Interviewer: What surface of the target does the binder cover?

Designer: Mostly strands, bearing aromatic, aliphatic and lysine side chains, along with neighbouring loops and a short helix that carry acidic residues. The target is a bacterial T9SS type A sorting domain-containing protein, and the binder is an antibody Fv.

Interviewer: The target sequence is: MPGTDLDQIRIVPNPYHIRAQDLQYGRDAASANRITFFNLPPKCTIKIFTERGDLVKTIEHTDNSGDESWNSLTDARQTIVSGLYIAYFETPEGESVYKKFIVIR

The starting heavy and light chains are: VH: QVQLQESGPGLVKPSQTLSLTCTVSGYSITSVAVWNWIRQHPGKGLEWIGYIFYNGNTNYNPSLKSRVTISRDTSKNQFSLKLSSVTAADTAVYYCARDLLIILYWGQGTLVTVSS VL: DVVMTQSPLSLPVTLGQPASISCRSSQSLLGENVLNVLEWFQQRPGQSPRLLIYGISYRASGVPDRFSGSGSGTDFTLKISRVEAEDVGVYYCYQEYQRPHTFGQGTKLEIK

Backbone model:
């Protein structure tokens, strides 16, 4: 069920723990923990940034659901490192919010 | 090293517009970050005024409603606060602050007194 | 708006003794797995605020391990295991759970 209040967007799990075996075998939905975004609007752009401000992933949420998931691989298919991350959410109408999460390797 | 410095008049007359500028060095304001204004009124503690995001999107505290505008000048690496129709209740120390993942970098703060 | 209520507002403490500051929110914050729900700031006399704790319980870089944060739901606590002279100042909780972001009233810590 899509959300109606951007402040209610949640990132789960937080902290997100990357298991050692996930680092060895590559990543897909069946073999890895996933980061899930809840209470999303029907459509939005999700941008994931590192603590230094580097964009590591863009996700286009367009399926009109309230949920989206991510396998913690960057756009360059690199596993993200331990640290603090910012997730930026923007609707087609220009409303936006940011949320922060922790990754532990 | 990121540094933030507030500047602007320290004295503003009632009904006028309070105008402050935050000059940022060591980090581009067009790189990802949330650029905040926060004030500290004597006896009331800290109050979040609002922010401007790296892409120019703004969000304001509803308590300050239509009186506040936050803007930026990317060519000078600055972001600014305008607060219209000020009263004595707007007397405070005003801080600018960068929030990327945590609010780590604060300006020194500047006292603005609203008095006749 | 989410109202953050701190207690006590004034906290005199004997040097070397523990201190505890409470922060209560007017609505439940989903804090156990969500970063940036609640932060703690220290403001020493004459200085700008300094981040101590983020994400309820994570110490910021350079913050001594005598500072710790805990809590969930509506009840959050900052503890100092052994107060030192440099700990004098005002402590604020701050929520980023919902806009507008709001601070507690502050707790003034003094050495008695």

How should I read the positions and results?

Designer: Numbering runs sequentially along each chain, without an antibody numbering scheme. All structures and binding effects are computed by a model rather than measured. Each variant is compared with the parent sequence, the best design up to that point.

Interviewer: What does heavy L100M, in CDR-H3, do?

Designer: Predicted affinity stays about the same. Leucine rests against target E51, whereas methionine touches R52 and I86, and heavy Y54 loses contact with target F49. The gains and losses seem to balance, and the parent keeps leucine.

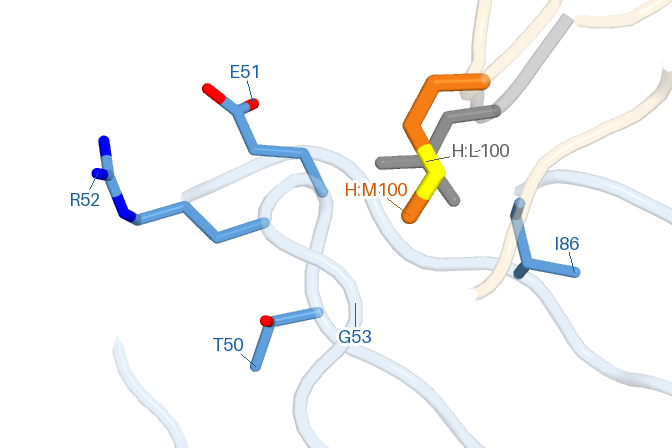
Heavy L100M near target E51, R52 and I86, with the old side chain gray, the new one orange and target residues blue. Dashes in these pictures mark polar contacts in a single prediction; only those that persist from model to model count as bonds in the text.

Interviewer: And heavy Y51D, in CDR-H2?

Designer: There is little change in predicted affinity, so tyrosine stays. Its ring lies against target Y98, while aspartate makes no lasting contact. Heavy L100 also leaves target E51, but heavy F53 reaches target V97 and light N36 hydrogen-bonds to the target Y98 backbone, which may compensate.

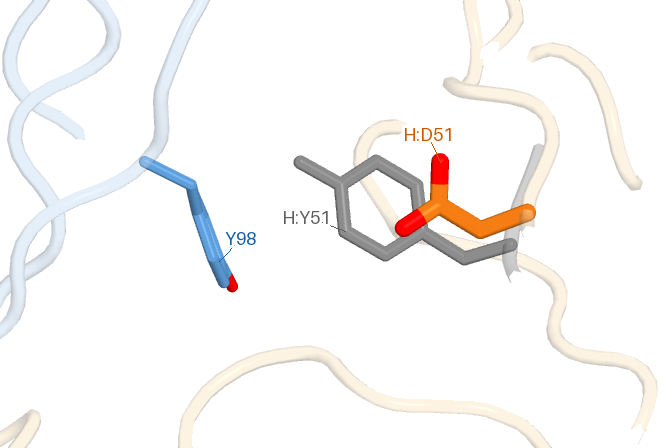
Heavy Y51D beside target Y98.

Interviewer: What about heavy V32M, in CDR-H1?

Designer: Predicted affinity increases, and this becomes the parent sequence. Methionine keeps valine's contacts with target F49 and G53 and extends to I86. The longer, flexible side chain probably fills this hydrophobic patch better. Heavy N57 also gains a hydrogen bond to target E90.

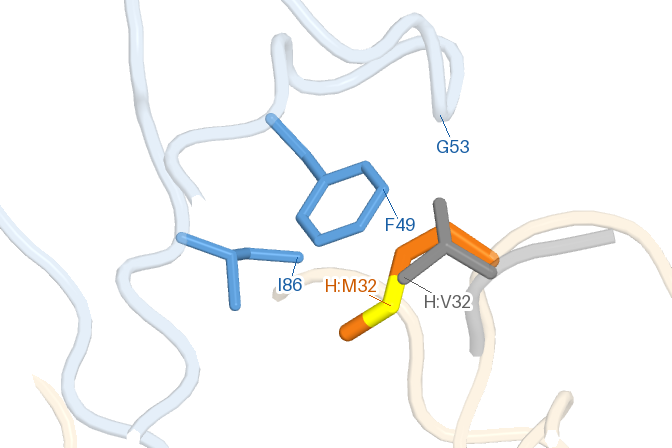
Heavy V32M with target F49, G53 and I86.

Interviewer: How does light Y58K, in CDR-L2, fare?

Designer: It decreases predicted affinity and is dropped. Tyrosine covers target I102, while lysine finds no stable partner, suggesting that a broad ring suits this nonpolar spot better than a charged chain. Heavy D99 and light N36 also lose packing against target Y98 and K99, respectively.

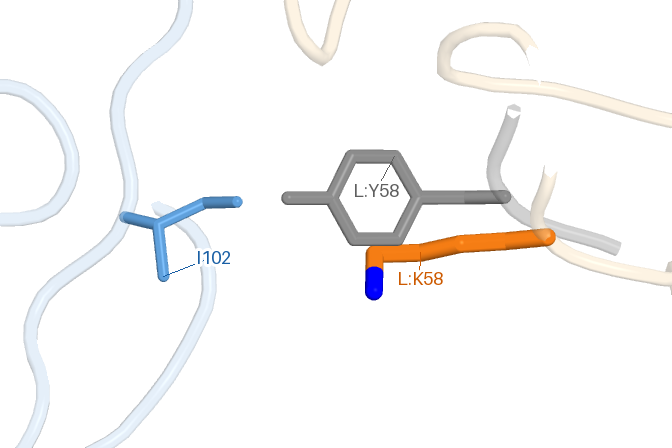
Light Y58K beside target I102.

Interviewer: What happens with heavy M32L?

Designer: Predicted affinity decreases, so methionine remains. Leucine touches the same target residues, F49, G53 and I86, although heavy D99 loses its packing against target Y98. The local contacts don't explain the result; perhaps an unbranched side chain fits more comfortably.

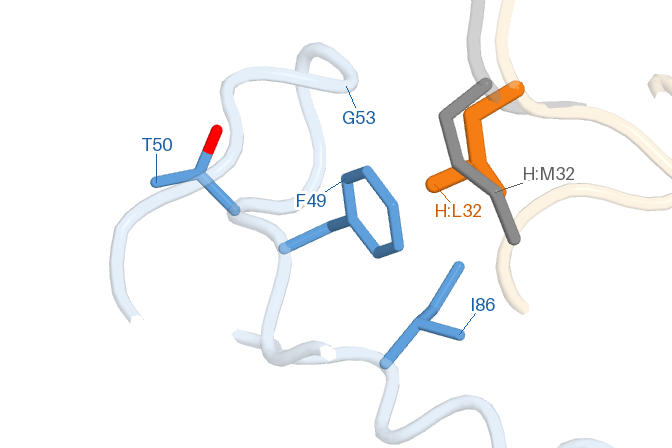
Heavy M32L with target F49, G53 and I86.

Interviewer: And heavy N55F, in CDR-H2?

Designer: We see a decrease in predicted affinity and keep asparagine. Its hydrogen bond to target Y88 gives way to nonpolar contact with the same residue, apparently a poor trade. Heavy D99 and L100 also lose packing against target Y98 and I86, respectively.

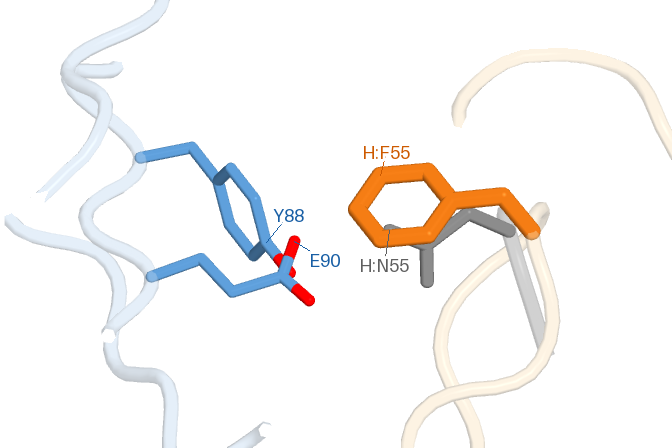
Heavy N55F near target Y88 and E90.

Interviewer: What does light N33D do in CDR-L1?

Designer: Predicted affinity holds about level, leaving the parent unchanged. Asparagine touches target R10 and V12; aspartate touches R10 and N14 and hydrogen-bonds to the I11 backbone. Meanwhile, the salt bridge with target K100 passes from heavy D99 to light E39. This looks like an exchange of comparable interactions.

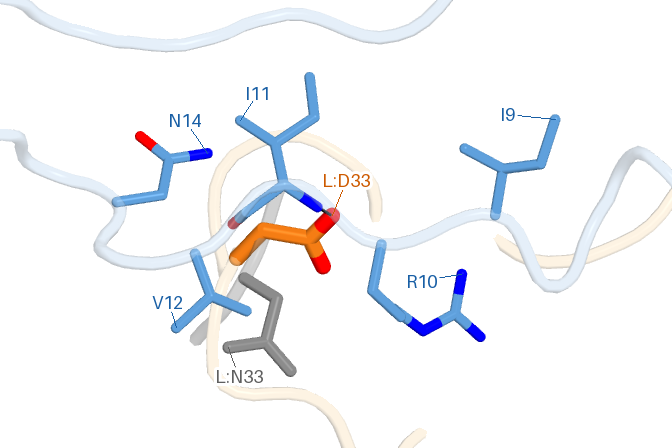
Light N33D among target R10, I11, V12 and N14.

Interviewer: How about light R99M, in CDR-L3?

Designer: Predicted affinity decreases sharply, and the change is discarded. Arginine forms a salt bridge with target D7, hydrogen-bonds to the S96 backbone and lies against V97. Methionine loses those interactions, though it still touches D7 and bonds to it through its own backbone. Heavy N59 picks up the target S96 backbone, but that apparently cannot replace arginine's charge and reach.

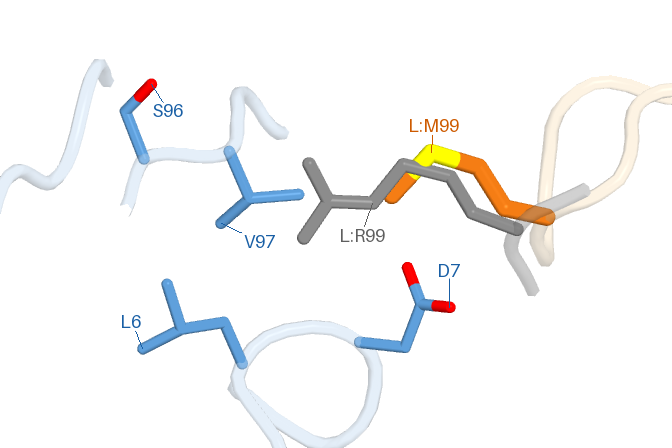
Light R99M with target D7, S96 and V97.

Interviewer: And its neighbour, light Q98R?

Designer: This leaves predicted affinity about where it is. Glutamine hydrogen-bonds to target D5, D7 and Q8, while arginine instead makes a salt bridge with D5. The charge pair seems worth roughly as much as the network it replaces, and glutamine stays.

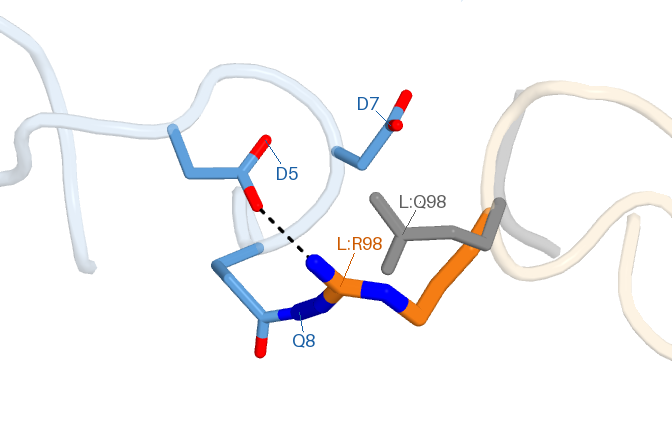
Light Q98R near target D5, D7 and Q8.

Interviewer: What comes of light N36T, in CDR-L1?

Designer: A decrease in predicted affinity, so the parent keeps asparagine. It hydrogen-bonds to the target backbone at Y98 and K100 and nestles against K99 and K100. Threonine retains only the packing against K100. Its shorter, branched side chain probably cannot reach along the strand as the amide does.

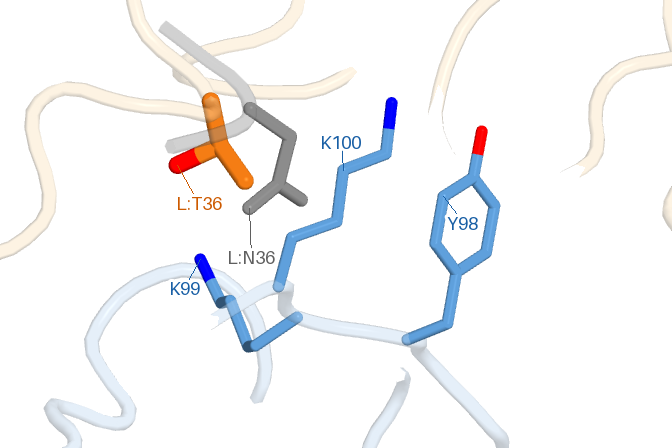
Light N36T alongside target Y98, K99 and K100.

Interviewer: What about heavy S31R, in CDR-H1?

Designer: Predicted affinity increases, and the change joins heavy V32M in the parent sequence. Serine has no consistent contact with the target. Arginine forms a salt bridge with target D54 and a hydrogen bond to the R52 backbone, so length and positive charge likely bring more of this loop into the interface.

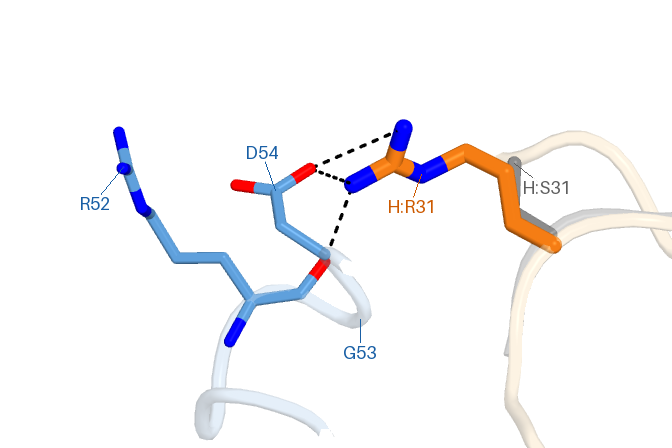
Heavy S31R near target R52, G53 and D54.

Interviewer: And heavy I103T, in CDR-H3?

Designer: It increases predicted affinity and is carried forward too. Isoleucine makes no lasting target contact, whereas threonine hydrogen-bonds to target K100. A small polar residue plausibly suits the lysine's surroundings better. Other shifts may contribute: the backbone hydrogen bond to target K100 moves from heavy L101 to L100, and light L35 and Y97 gain contact with target L84 and R10, respectively.

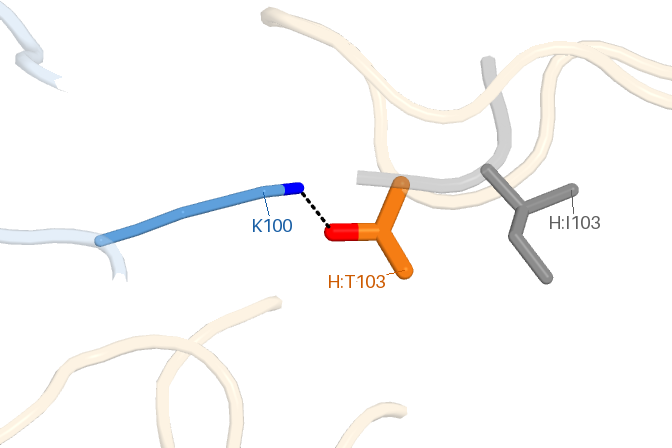
Heavy I103T beside target K100.

Interviewer: How does heavy Y54F, in CDR-H2, compare?

Designer: Predicted affinity is essentially unchanged, and tyrosine remains. Both rings sit against target F49 and Y88, so the hydroxyl appears dispensable. Elsewhere, heavy N57 gains a hydrogen bond to the target G94 backbone, while heavy L100 and light Y97 let go of target I86 and R10, respectively.

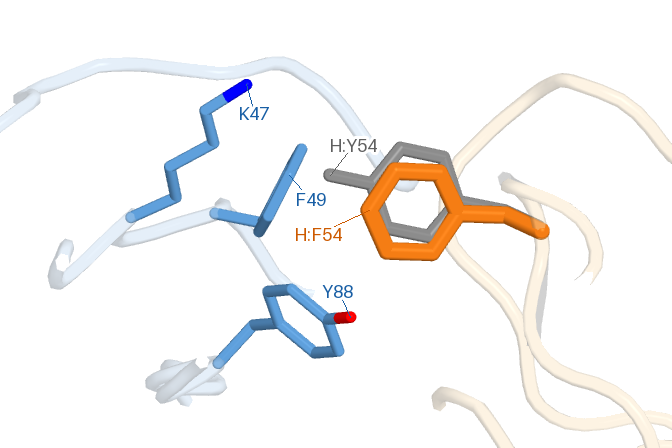
Heavy Y54F with target K47, F49 and Y88.

Interviewer: What does heavy V34F do in CDR-H1?

Designer: It brings a large decrease in predicted affinity and is set aside. Valine touches target Y98, and phenylalanine adds Y88, but heavy F53 loses target S96, V97 and Y98. The bulky ring probably crowds F53 off that strand. New bonds from light N33 to target N14 and light E96 to target K100 don't appear to offset this.

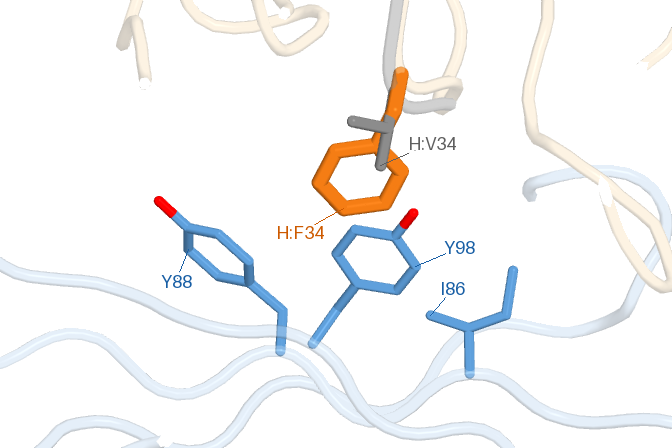
Heavy V34F among target I86, Y88 and Y98.

Interviewer: And heavy R31K?

Designer: Predicted affinity is about equal, so arginine stays. Lysine preserves the salt bridge with target D54 and the hydrogen bond to the R52 backbone, and also touches G53. Either long, positively charged side chain seems to serve.

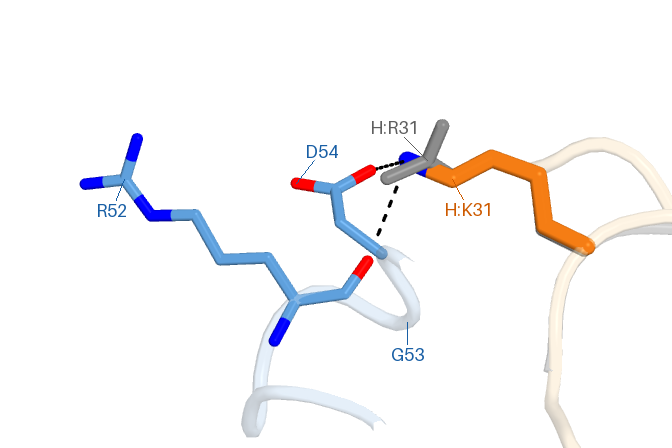
Heavy R31K near target R52, G53 and D54.

Interviewer: What about heavy Y54T?

Designer: Predicted affinity decreases steeply, and the change is not kept. Threonine loses tyrosine's contacts with target F49 and Y88, and heavy F53 comes away from target S96, V97 and Y98, although light E96 gains a salt bridge with target K100. Since phenylalanine is tolerated here, the ring is probably what matters, perhaps also steadying its neighbour.

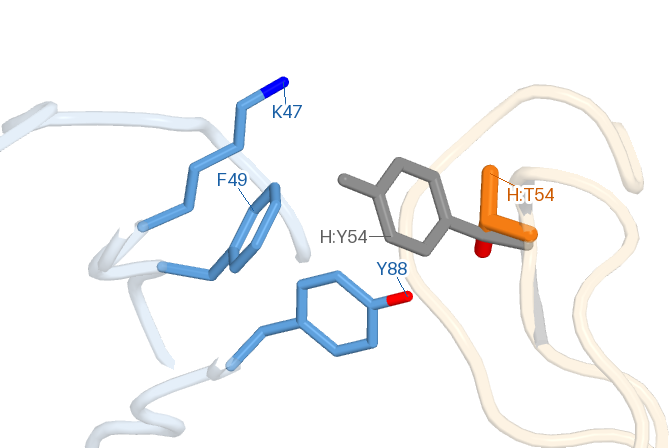
Heavy Y54T with target K47, F49 and Y88.

Interviewer: Which design comes out best overall?

Designer: The one with heavy S31R/V32M/I103T and the original light chain. Its predicted affinity is far higher than at the start, and the interface is modelled with confidence.

Its sequences are: VH: QVQLQESGPGLVKPSQTLSLTCTVSGYSITRMAVWNWIRQHPGKGLEWIGYIFYNGNTNYNPSLKSRVTISRDTSKNQFSLKLSSVTAADTAVYYCARDLLITLYWGQGTLVTVSS VL: DVVMTQSPLSLPVTLGQPASISCRSSQSLLGENVLNVLEWFQQRPGQSPRLLIYGISYRASGVPDRFSGSGSGTDFTLKISRVEAEDVGVYYCYQEYQRPHTFGQGTKLEIK

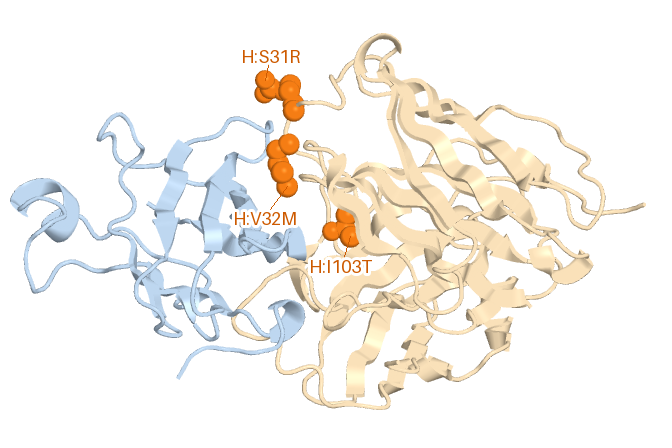
The final complex, with the target pale blue, the binder pale orange and side chains that differ from the start as orange spheres.

Interviewer: So what does this target want from a binder?

Designer: The predictions favor close-fitting hydrophobic cover over the strands, with well-placed polar partners around it. On the heavy chain, that means methionine at 32 against target F49 and I86, an aromatic ring at 54 against target F49 and Y88, and a small residue at 34, apparently leaving room for heavy F53. They also favor arginine or lysine at heavy 31 for target D54, asparagine at heavy 55 for target Y88, and threonine at heavy 103 for target K100.

On the light chain, they favor arginine at 99 for target D7, asparagine at 36 for the target backbone at Y98 and K100, and tyrosine at 58 over target I102. Heavy 51 and 100 and light 33 and 98 tolerate the changes tried, without predicted gain.

The largest predicted losses come from adding bulk at heavy 34, removing the ring at heavy 54 and replacing the arginine at light 99, so avoid those above all. Extra hydrophobic contact is not favored when it costs a hydrogen bond or displaces a neighbour.